Antibody replacements against a bacterial AMP-binding enzyme domain

An arginine on a helix marks this site, offering both a positive charge and a long stem to lean against. Nearby lie an acidic stretch and a loop with two prolines. The target is a bacterial AMP-binding enzyme C-terminal domain-containing protein, and the binder is an antibody Fv.

Target sequence: MIISGGVNIYPQETEDVLITHPDIADVAVFGVPNEEMGEEVKAVVQPHDMSRAGKALEADLIAYCKTRLSAIKCPRSIDFEAELPRTPTGKLVKRHLRDRYWPKATAKI

Starting design: VH: QVQLKQSGPGLVQPSQSLSITCTVSGFPLAYYSVHWVRQSPGKGLEWLGVIRRNEAKFYNTPFTSRLSINKDNSKSQVFFKMNSLQSNDTAIYYCARGNLESPGALQYWGQGTLVTVSA VL: DILLTQSPVILSVSPGERVSFSCRASQSVWRNLHWYQQRTNGSPRLLIKYASLLESGIPSRFSGSGSGTDFTLSINSVESEDIADYYCQQSGSQTPTFGAGTKLELK

Here is the predicted structure of the unmutated complex.
Amino acid sequence: MIISGGVNIYPQETEDVLITHPDIADVAVFGVPNEEMGEEVKAVVQPHDMSRAGKALEADLIAYCKTRLSAIKCPRSIDFEAELPRTPTGKLVKRHLRDRYWPKATAKI
Amino acid sequence: QVQLKQSGPGLVQPSQSLSITCTVSGFPLAYYSVHWVRQSPGKGLEWLGVIRRNEAKFYNTPFTSRLSINKDNSKSQVFFKMNSLQSNDTAIYYCARGNLESPGALQYWGQGTLVTVSA
Amino acid sequence: DILLTQSPVILSVSPGERVSFSCRASQSVWRNLHWYQQRTNGSPRLLIKYASLLESGIPSRFSGSGSGTDFTLSINSVESEDIADYYCQQSGSQTPTFGAGTKLELK
Repeated sequence: MIISGGVNIYPQETEDVLITHPDIADVAVFGVPNEEMGEEVKAVVQPHDMSRAGKALEADLIAYCKTRLSAIKCPRSIDFEAELPRTPTGKLVKRHLRDRYWPKATAKI
Repeated sequence: QVQLKQSGPGLVQPSQSLSITCTVSGFPLAYYSVHWVRQSPGKGLEWLGVIRRNEAKFYNTPFTSRLSINKDNSKSQVFFKMNSLQSNDTAIYYCARGNLESPGALQYWGQGTLVTVSA
Repeated sequence: DILLTQSPVILSVSPGERVSFSCRASQSVWRNLHWYQQRTNGSPRLLIKYASLLESGIPSRFSGSGSGTDFTLSINSVESEDIADYYCQQSGSQTPTFGAGTKLELK
């Protein structure tokens, strides 16, 4: 669950939309830090063809979401990876992606 | 304990083939990608290719016509073969293991194999 | 191919000083940027993955930051065992590439 500006956002709704896009092989949606809103919606996408990754595809995917979801559920930004983290059995492990975007709190306890 | 051990150093004549065996231990080879990287004074670190857990292979474009990477999961061995070596192929050749949790990073490296192509 | 430009070529510092290494990518790699240490006669050793994540077993004096095209590796208090070459590597494309390296030496 993502909390943006006090609104509860369920990443699976956004994931379910993005995975229907023909250029997407896999996707993970999660919250990343936003100073004003607490969190914002981020997607990390594995495209079928990594050479397509970039600003044009990002804009296309965000636009794709905007016609199918309310604005607050749409990704503010999309990052691309050639491979997403998986278990030995091949299951996507979203935690390993999300944790890359959150500051570690280990400097002060 | 994760280890990647490479076959020893080699002197190769021009136009001949290079073969290196990377023998792994401490993990099941069937679940991990193994990459090959070389290091030379002129070009530094240069990625050569990968064999993925499903045996899919990807080679850096300049090497596609002369590079072959294969493996035997039951023997925990990865085989690197490169044909038609010339003097500018003189380098230290490494095998390196990827990681499932961090697939873009090369977590464990072999000791390197110095390959010298005589002029 | 994505070009990684490391600067400076050589860093000369005294023990205990803070030092920073720069890596700039020719196009965005998002957070797909990793840092390696290589000591003389050694193999590369992974230090930092995905711009800022410290690899297990690496001393906490090492840190990384950045995203997109500009990345930094830092050592907050250099020790003598840190004398090595440092490389960045991107995985933000189908073909990984490495920077040319920065040599760290003690005065």

No experiment stands behind these structures or outcomes; all are computed predictions. Numbering runs sequentially along each chain, not by an antibody scheme, and antibody residues are marked heavy or light. The baseline is the best design so far, initially the starting one.

1. Q: What does heavy Tyr31Arg/Glu101Ile with light Arg31Gly do? Heavy Tyr31 grazes target Pro88, and heavy Glu101 rests against target His96. Light Arg31 hydrogen-bonds to the backbone of target Arg100 and lies against target Tyr101. A: The mutant ranks far worse and has no reliable placement on the target. Lost contacts along the helix may contribute, but no single replacement can be blamed.

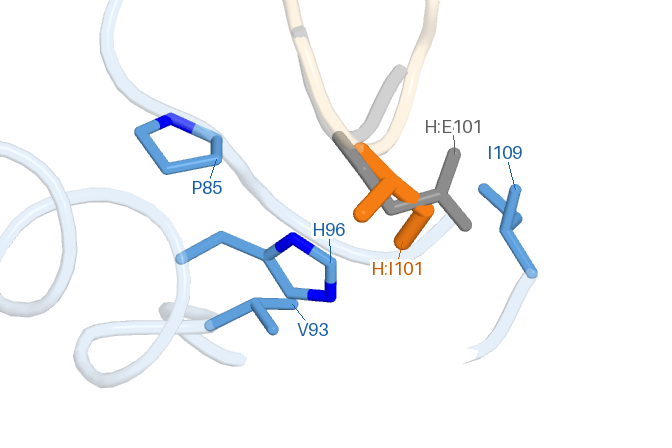
Heavy Glu101Ile is shown near target Pro85, Val93 and His96, with the old side chain gray, the new one orange and target residues blue. Each close-up shows one of several predicted models, with close polar atoms joined by dashes; only those that persist from model to model count as bonds in the text.

2. Q: Light Tyr50 leans on target Arg100. What happens when light Tyr50Phe removes only its hydroxyl? A: The calculation strongly disfavors it and finds no convincing binding mode. The contacts do not explain so large an effect, since no hydrogen bond to the target is seen for that hydroxyl.

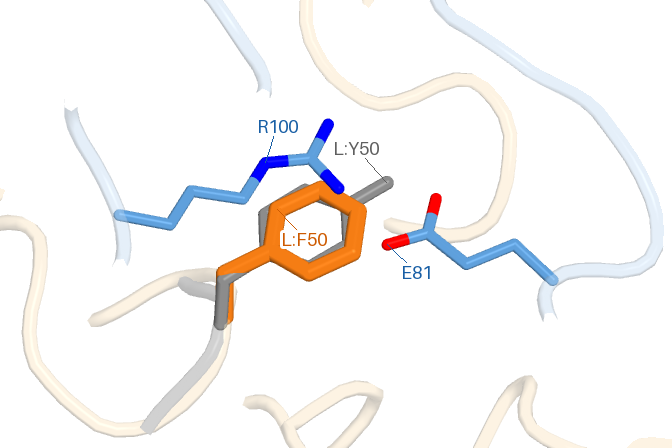
Light Tyr50Phe is shown beside target Glu81 and Arg100.

3. Q: Heavy Val34, in CDR-H1, makes no lasting contact with the target. How does heavy Val34Phe fare? A: It ranks better and becomes the baseline. Phenylalanine also stays off the target, so any benefit is presumably indirect, perhaps through packing that supports the binding loops.

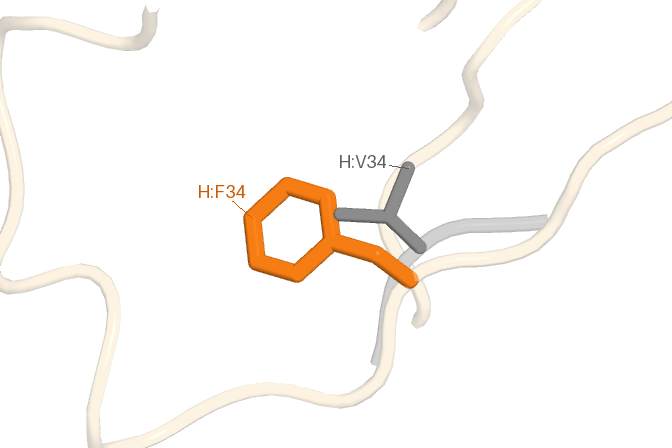
Heavy Val34Phe is shown with no target residue close enough to draw.

4. Q: What follows from heavy Tyr31Phe/Glu101Leu/Pro103His? The tyrosine touches target Pro88, the glutamate target His96, and the proline target Glu83 and Pro85. A: The combination is predicted to be very damaging, and the complex cannot be modelled with confidence. Two replacements in CDR-H3 may disturb that loop's fit, though neither is tested alone.

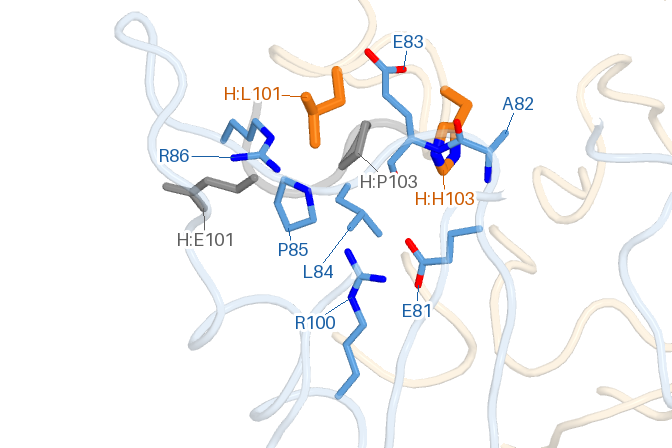
Heavy Glu101Leu/Pro103His is shown with target Glu81 through Arg86 and Arg100.

5. Q: How about light Tyr50Asp/Gln94Asn/Pro96His? The tyrosine lies against target Arg100, the glutamine brushes target Met50, and the proline has no regular target partner. A: The calculation favors this mutant, and all three replacements carry forward. Light Asp50 keeps the contact with target Arg100 and adds a salt bridge. Light Asn94 skims target Met50 and Ala82, while light His96 stays clear. The charge pair is a plausible contributor, but its share is not isolated.

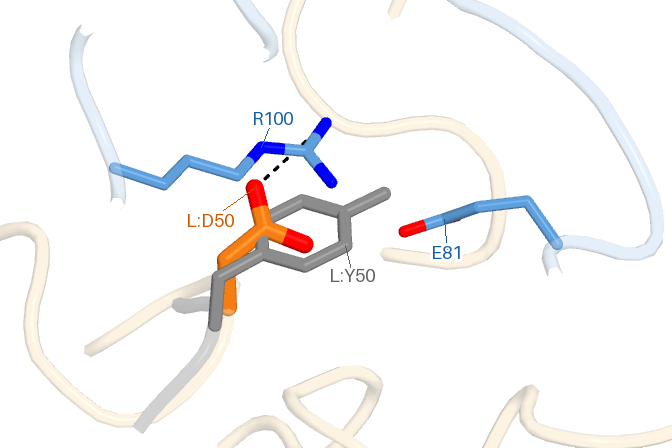
Light Tyr50Asp is shown beside target Glu81 and Arg100.

6. Q: Heavy Pro103 sits against target Glu83 and Pro85. What does heavy Pro103Ile do alone? A: The mutant is predicted to bind much more weakly, with no dependable pose. Proline restricts the backbone, and a branched isoleucine may not preserve the loop shape that fits here.

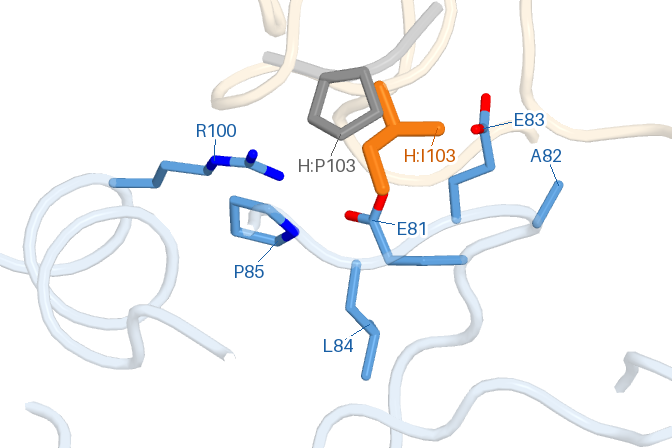
Heavy Pro103Ile is shown with target Glu81 through Pro85 and Arg100.

7. Q: Next door, heavy Gly104 has no consistent target contact. What comes of heavy Gly104Arg? A: It ranks far worse, and its placement becomes uncertain. CDR-H3 may need glycine's backbone freedom here, or may lack room for a side chain.

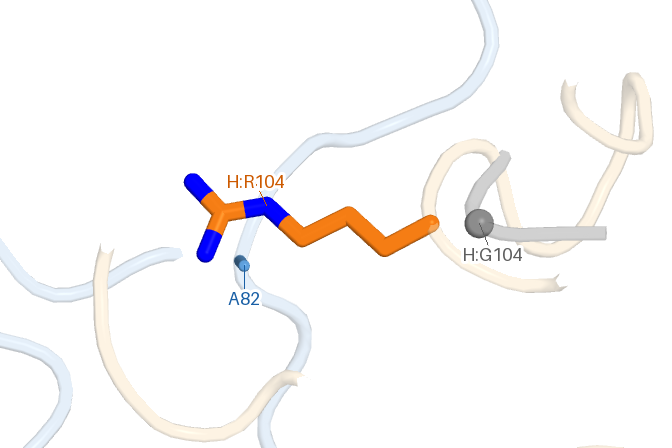
Heavy Gly104Arg is shown near target Ala82.

8. Q: Heavy Glu55, in CDR-H2, also lacks a steady target partner. What comes of heavy Glu55Gly? A: It is predicted to be tolerated, ranking about the same, and the baseline stays. Light Arg31 gains a contact with target Arg100, but the glycine makes none, suggesting that this position contributes little.

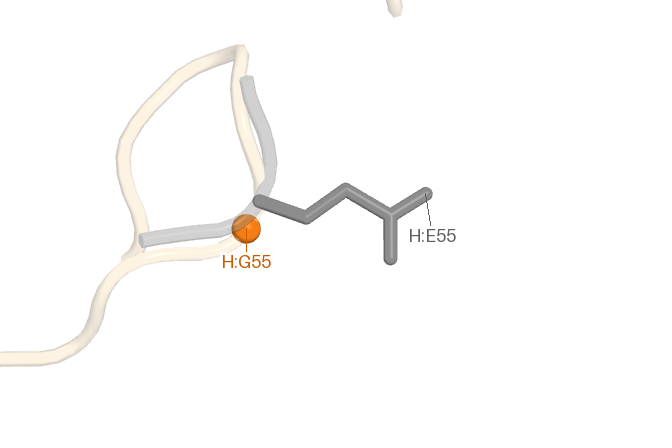
Heavy Glu55Gly is shown with no target residue in drawing range.

9. Q: How does heavy Arg52Ala/Gly104Ala with light Leu53Ile fare? Heavy Arg52 lies against target Glu83 and forms a salt bridge with it, heavy Gly104 stays off the target, and light Leu53 touches target Arg100. A: This mutant is strongly disfavored by the calculation, and no trustworthy complex emerges. Losing the salt bridge is one candidate cause, but either other replacement could matter too.

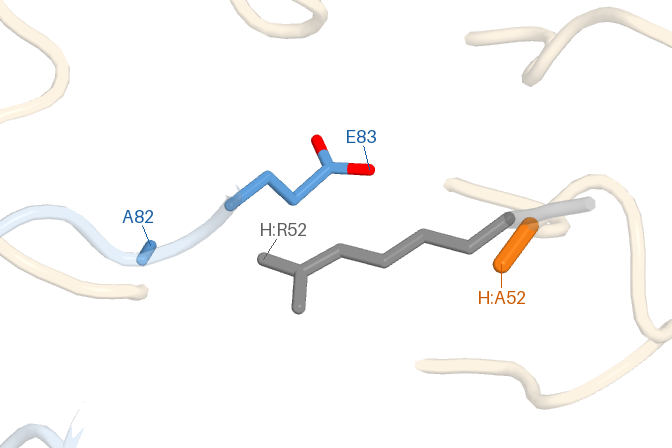
Heavy Arg52Ala is shown beside target Ala82 and Glu83.

10. Q: What about heavy Tyr31Ala/Pro103Met with light Asp50Lys? The tyrosine meets target Pro88, the proline meets target Glu83 and Pro85, and the aspartate pairs with target Arg100. A: The mutant ranks about level with the baseline and is not kept. The pose shifts, with light Lys50 forming salt bridges to target Asp79 and Glu81 and a hydrogen bond to the target Phe80 backbone, though it sits near the like charge of target Arg100. Heavy Ala31 still touches target Pro88, and heavy Met103 target Glu83. Heavy Arg53 and Leu100 lose target Pro88, and heavy Glu101 loses target His96, so gains and losses may cancel.

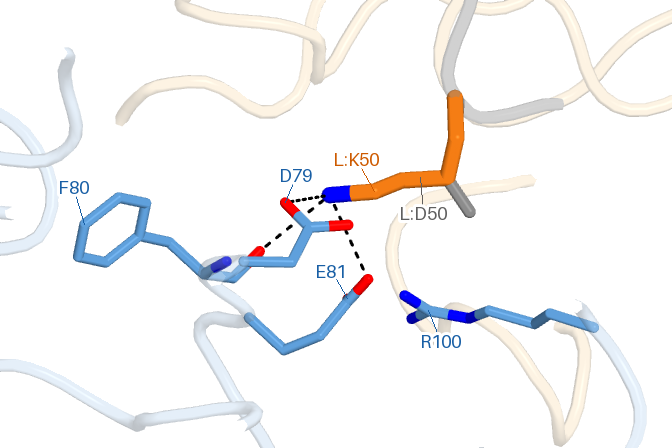
Light Asp50Lys is shown with target Asp79, Phe80, Glu81 and Arg100.

11. Q: What results from heavy Pro103Arg with light Trp30Tyr/Arg31Trp? The proline contacts target Glu83 and Pro85, the tryptophan covers target Met50, Ala53, Asp79 and Phe80, and the arginine touches target Tyr101. A: Predicted binding is far weaker, with no clear docking arrangement. Shrinking the broad tryptophan contact may hurt, as may replacing the proline, but the effects cannot be separated.

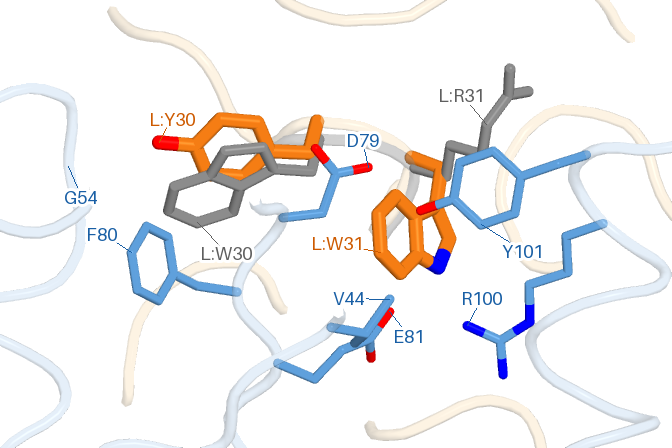
Light Trp30Tyr/Arg31Trp is shown with target Asp79, Phe80, Arg100 and Tyr101.

12. Q: Light Ser91, in CDR-L3, just reaches target Ala82. What does light Ser91Arg bring? A: It ranks far worse. The arginine forms a salt bridge with target Glu81 but also approaches target Arg100. Repulsion or crowding probably outweighs the new pairing.

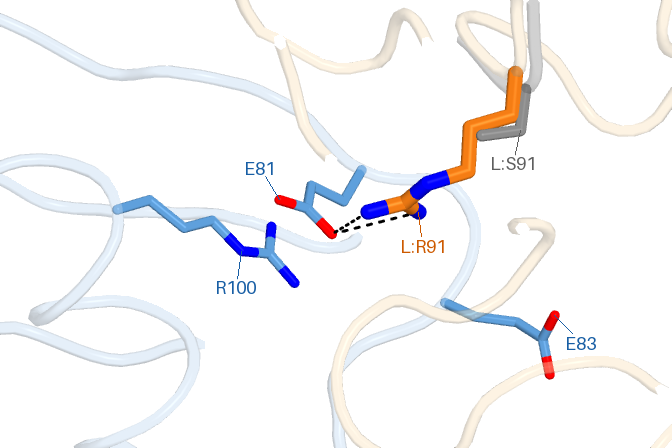
Light Ser91Arg is shown with target Glu81, Glu83 and Arg100.

13. Q: Where does heavy Leu100Ser with light Trp30Asn/Arg31Asp land? The leucine rests on target Pro88, the tryptophan on the patch around target Phe80, and the arginine on target Tyr101. A: It is predicted to be tolerated, without advantage, so the baseline holds. Heavy Ser100 still touches target Pro88 and hydrogen-bonds to the target Arg86 backbone. Light Asn30 bonds to target Glu81 and the target Phe80 backbone, and light Asp31 forms a salt bridge with target Arg100. These polar gains may only repay the loss of tryptophan packing and of hydrogen bonds elsewhere.

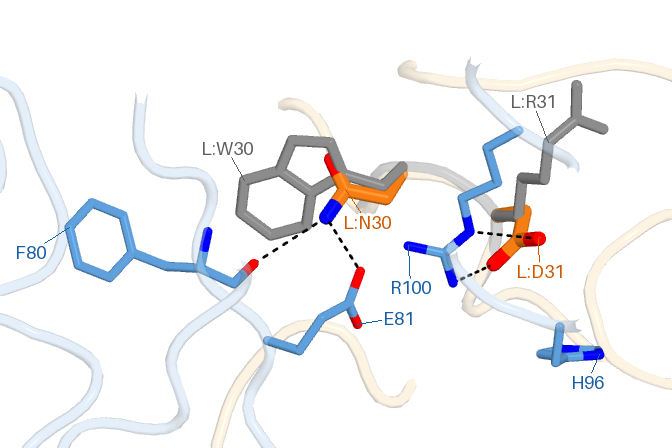
Light Trp30Asn/Arg31Asp is shown with target Phe80, Glu81, His96 and Arg100.

14. Q: What does heavy Tyr31Gly with light Arg31Gln/Asp50Val do? The tyrosine contacts target Pro88, the arginine contacts target Tyr101, and the aspartate holds its salt bridge to target Arg100. A: The mutant is predicted to bind more tightly and becomes the baseline. Light Gln31 keeps target Tyr101 and hydrogen-bonds to the target Arg100 backbone, light Val50 lies against that arginine, and heavy Gly31 only grazes target Pro88. Heavy Arg52 gains a hydrogen bond to the target Ala82 backbone, heavy Arg53 loses one to the target Thr87 backbone, and light Asn32 switches from target Phe80 to Glu81. Together the changes apparently more than offset the missing salt bridge.

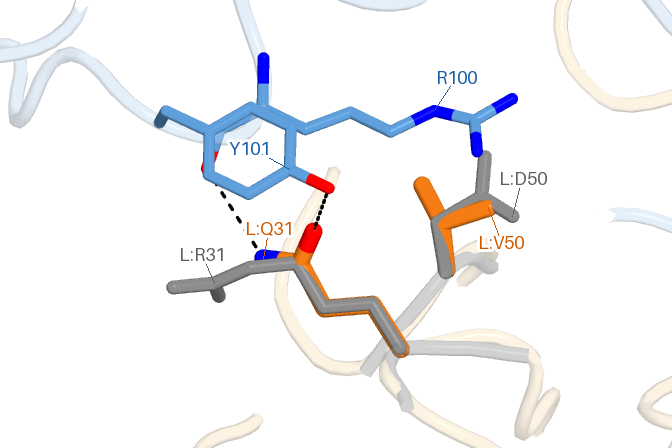
Light Arg31Gln/Asp50Val is shown beside target Arg100 and Tyr101.

15. Q: How does heavy Leu100Met/Glu101Met/Pro103Phe fare? The leucine touches target Pro88, the glutamate meets target His96 and makes a backbone hydrogen bond to target Arg100, and the proline touches target Glu83 and Pro85. A: The calculation strongly disfavors it and leaves its position unresolved. Three hydrophobic replacements this close together may distort CDR-H3.

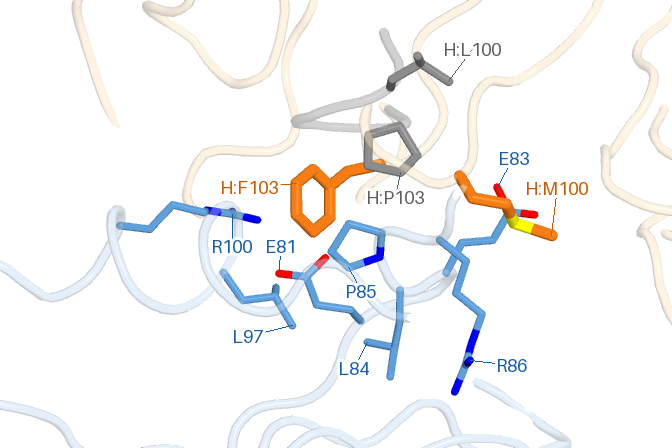
Heavy Leu100Met/Pro103Phe is shown with target Glu83 through Arg86 and Arg100.

16. Q: Heavy Gly31 lightly brushes target Pro88. What happens with heavy Gly31Arg? A: It ranks worse and is dropped. The arginine settles against target Pro88, but heavy Arg52 loses its hydrogen bond to the target Ala82 backbone. The long side chain may nudge the heavy chain out of its better fit.

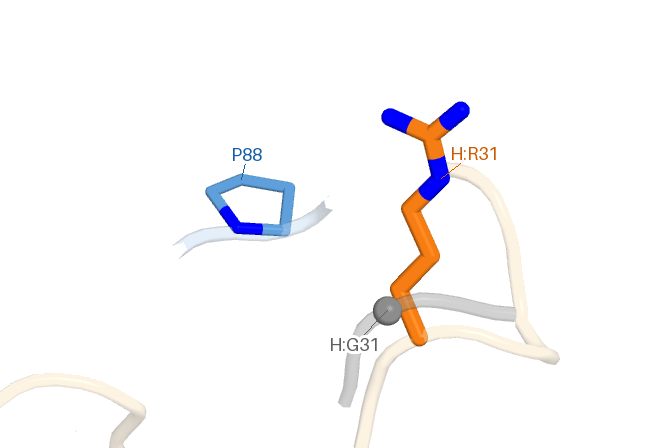
Heavy Gly31Arg is shown beside target Pro88.

The overall best is mutant 14, which ranks far better than the start and has a confidently predicted interface. It carries heavy Tyr31Gly/Val34Phe and light Arg31Gln/Tyr50Val/Gln94Asn/Pro96His.

Final design: VH: QVQLKQSGPGLVQPSQSLSITCTVSGFPLAGYSFHWVRQSPGKGLEWLGVIRRNEAKFYNTPFTSRLSINKDNSKSQVFFKMNSLQSNDTAIYYCARGNLESPGALQYWGQGTLVTVSA VL: DILLTQSPVILSVSPGERVSFSCRASQSVWQNLHWYQQRTNGSPRLLIKVASLLESGIPSRFSGSGSGTDFTLSINSVESEDIADYYCQQSGSNTHTFGAGTKLELK

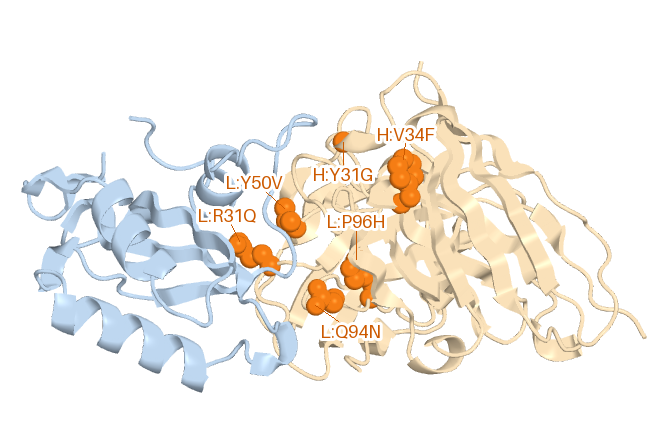
The whole final complex is shown with the target pale blue, the binder pale orange and side chains that differ from the start as orange spheres.

What does this target want? On the heavy chain, the predictions favor Arg52 paired with target Glu83, Arg53 and Leu100 at target Pro88, and a CDR-H3 that keeps Glu101, Pro103 and Gly104. Every mutant with a hydrophobic residue at heavy 101 ranks far worse, though always alongside other replacements, and losing heavy Pro103 is tolerated only with methionine in a shifted pose. Phenylalanine is favored over valine at heavy 34, and glycine over arginine at heavy 31.

On the light chain, the favored design spreads Trp30 over the patch around target Phe80, although a polar combination is tolerated there. Light Asn32 hydrogen-bonds to target Glu81, while neutral light Gln31, Val50 and Leu53 surround target Arg100 with a backbone hydrogen bond and nonpolar packing, needing no salt bridge. The predictions argue against phenylalanine at light 50 and arginine at light 91 or heavy 104, and against assuming that a new contact makes a better design.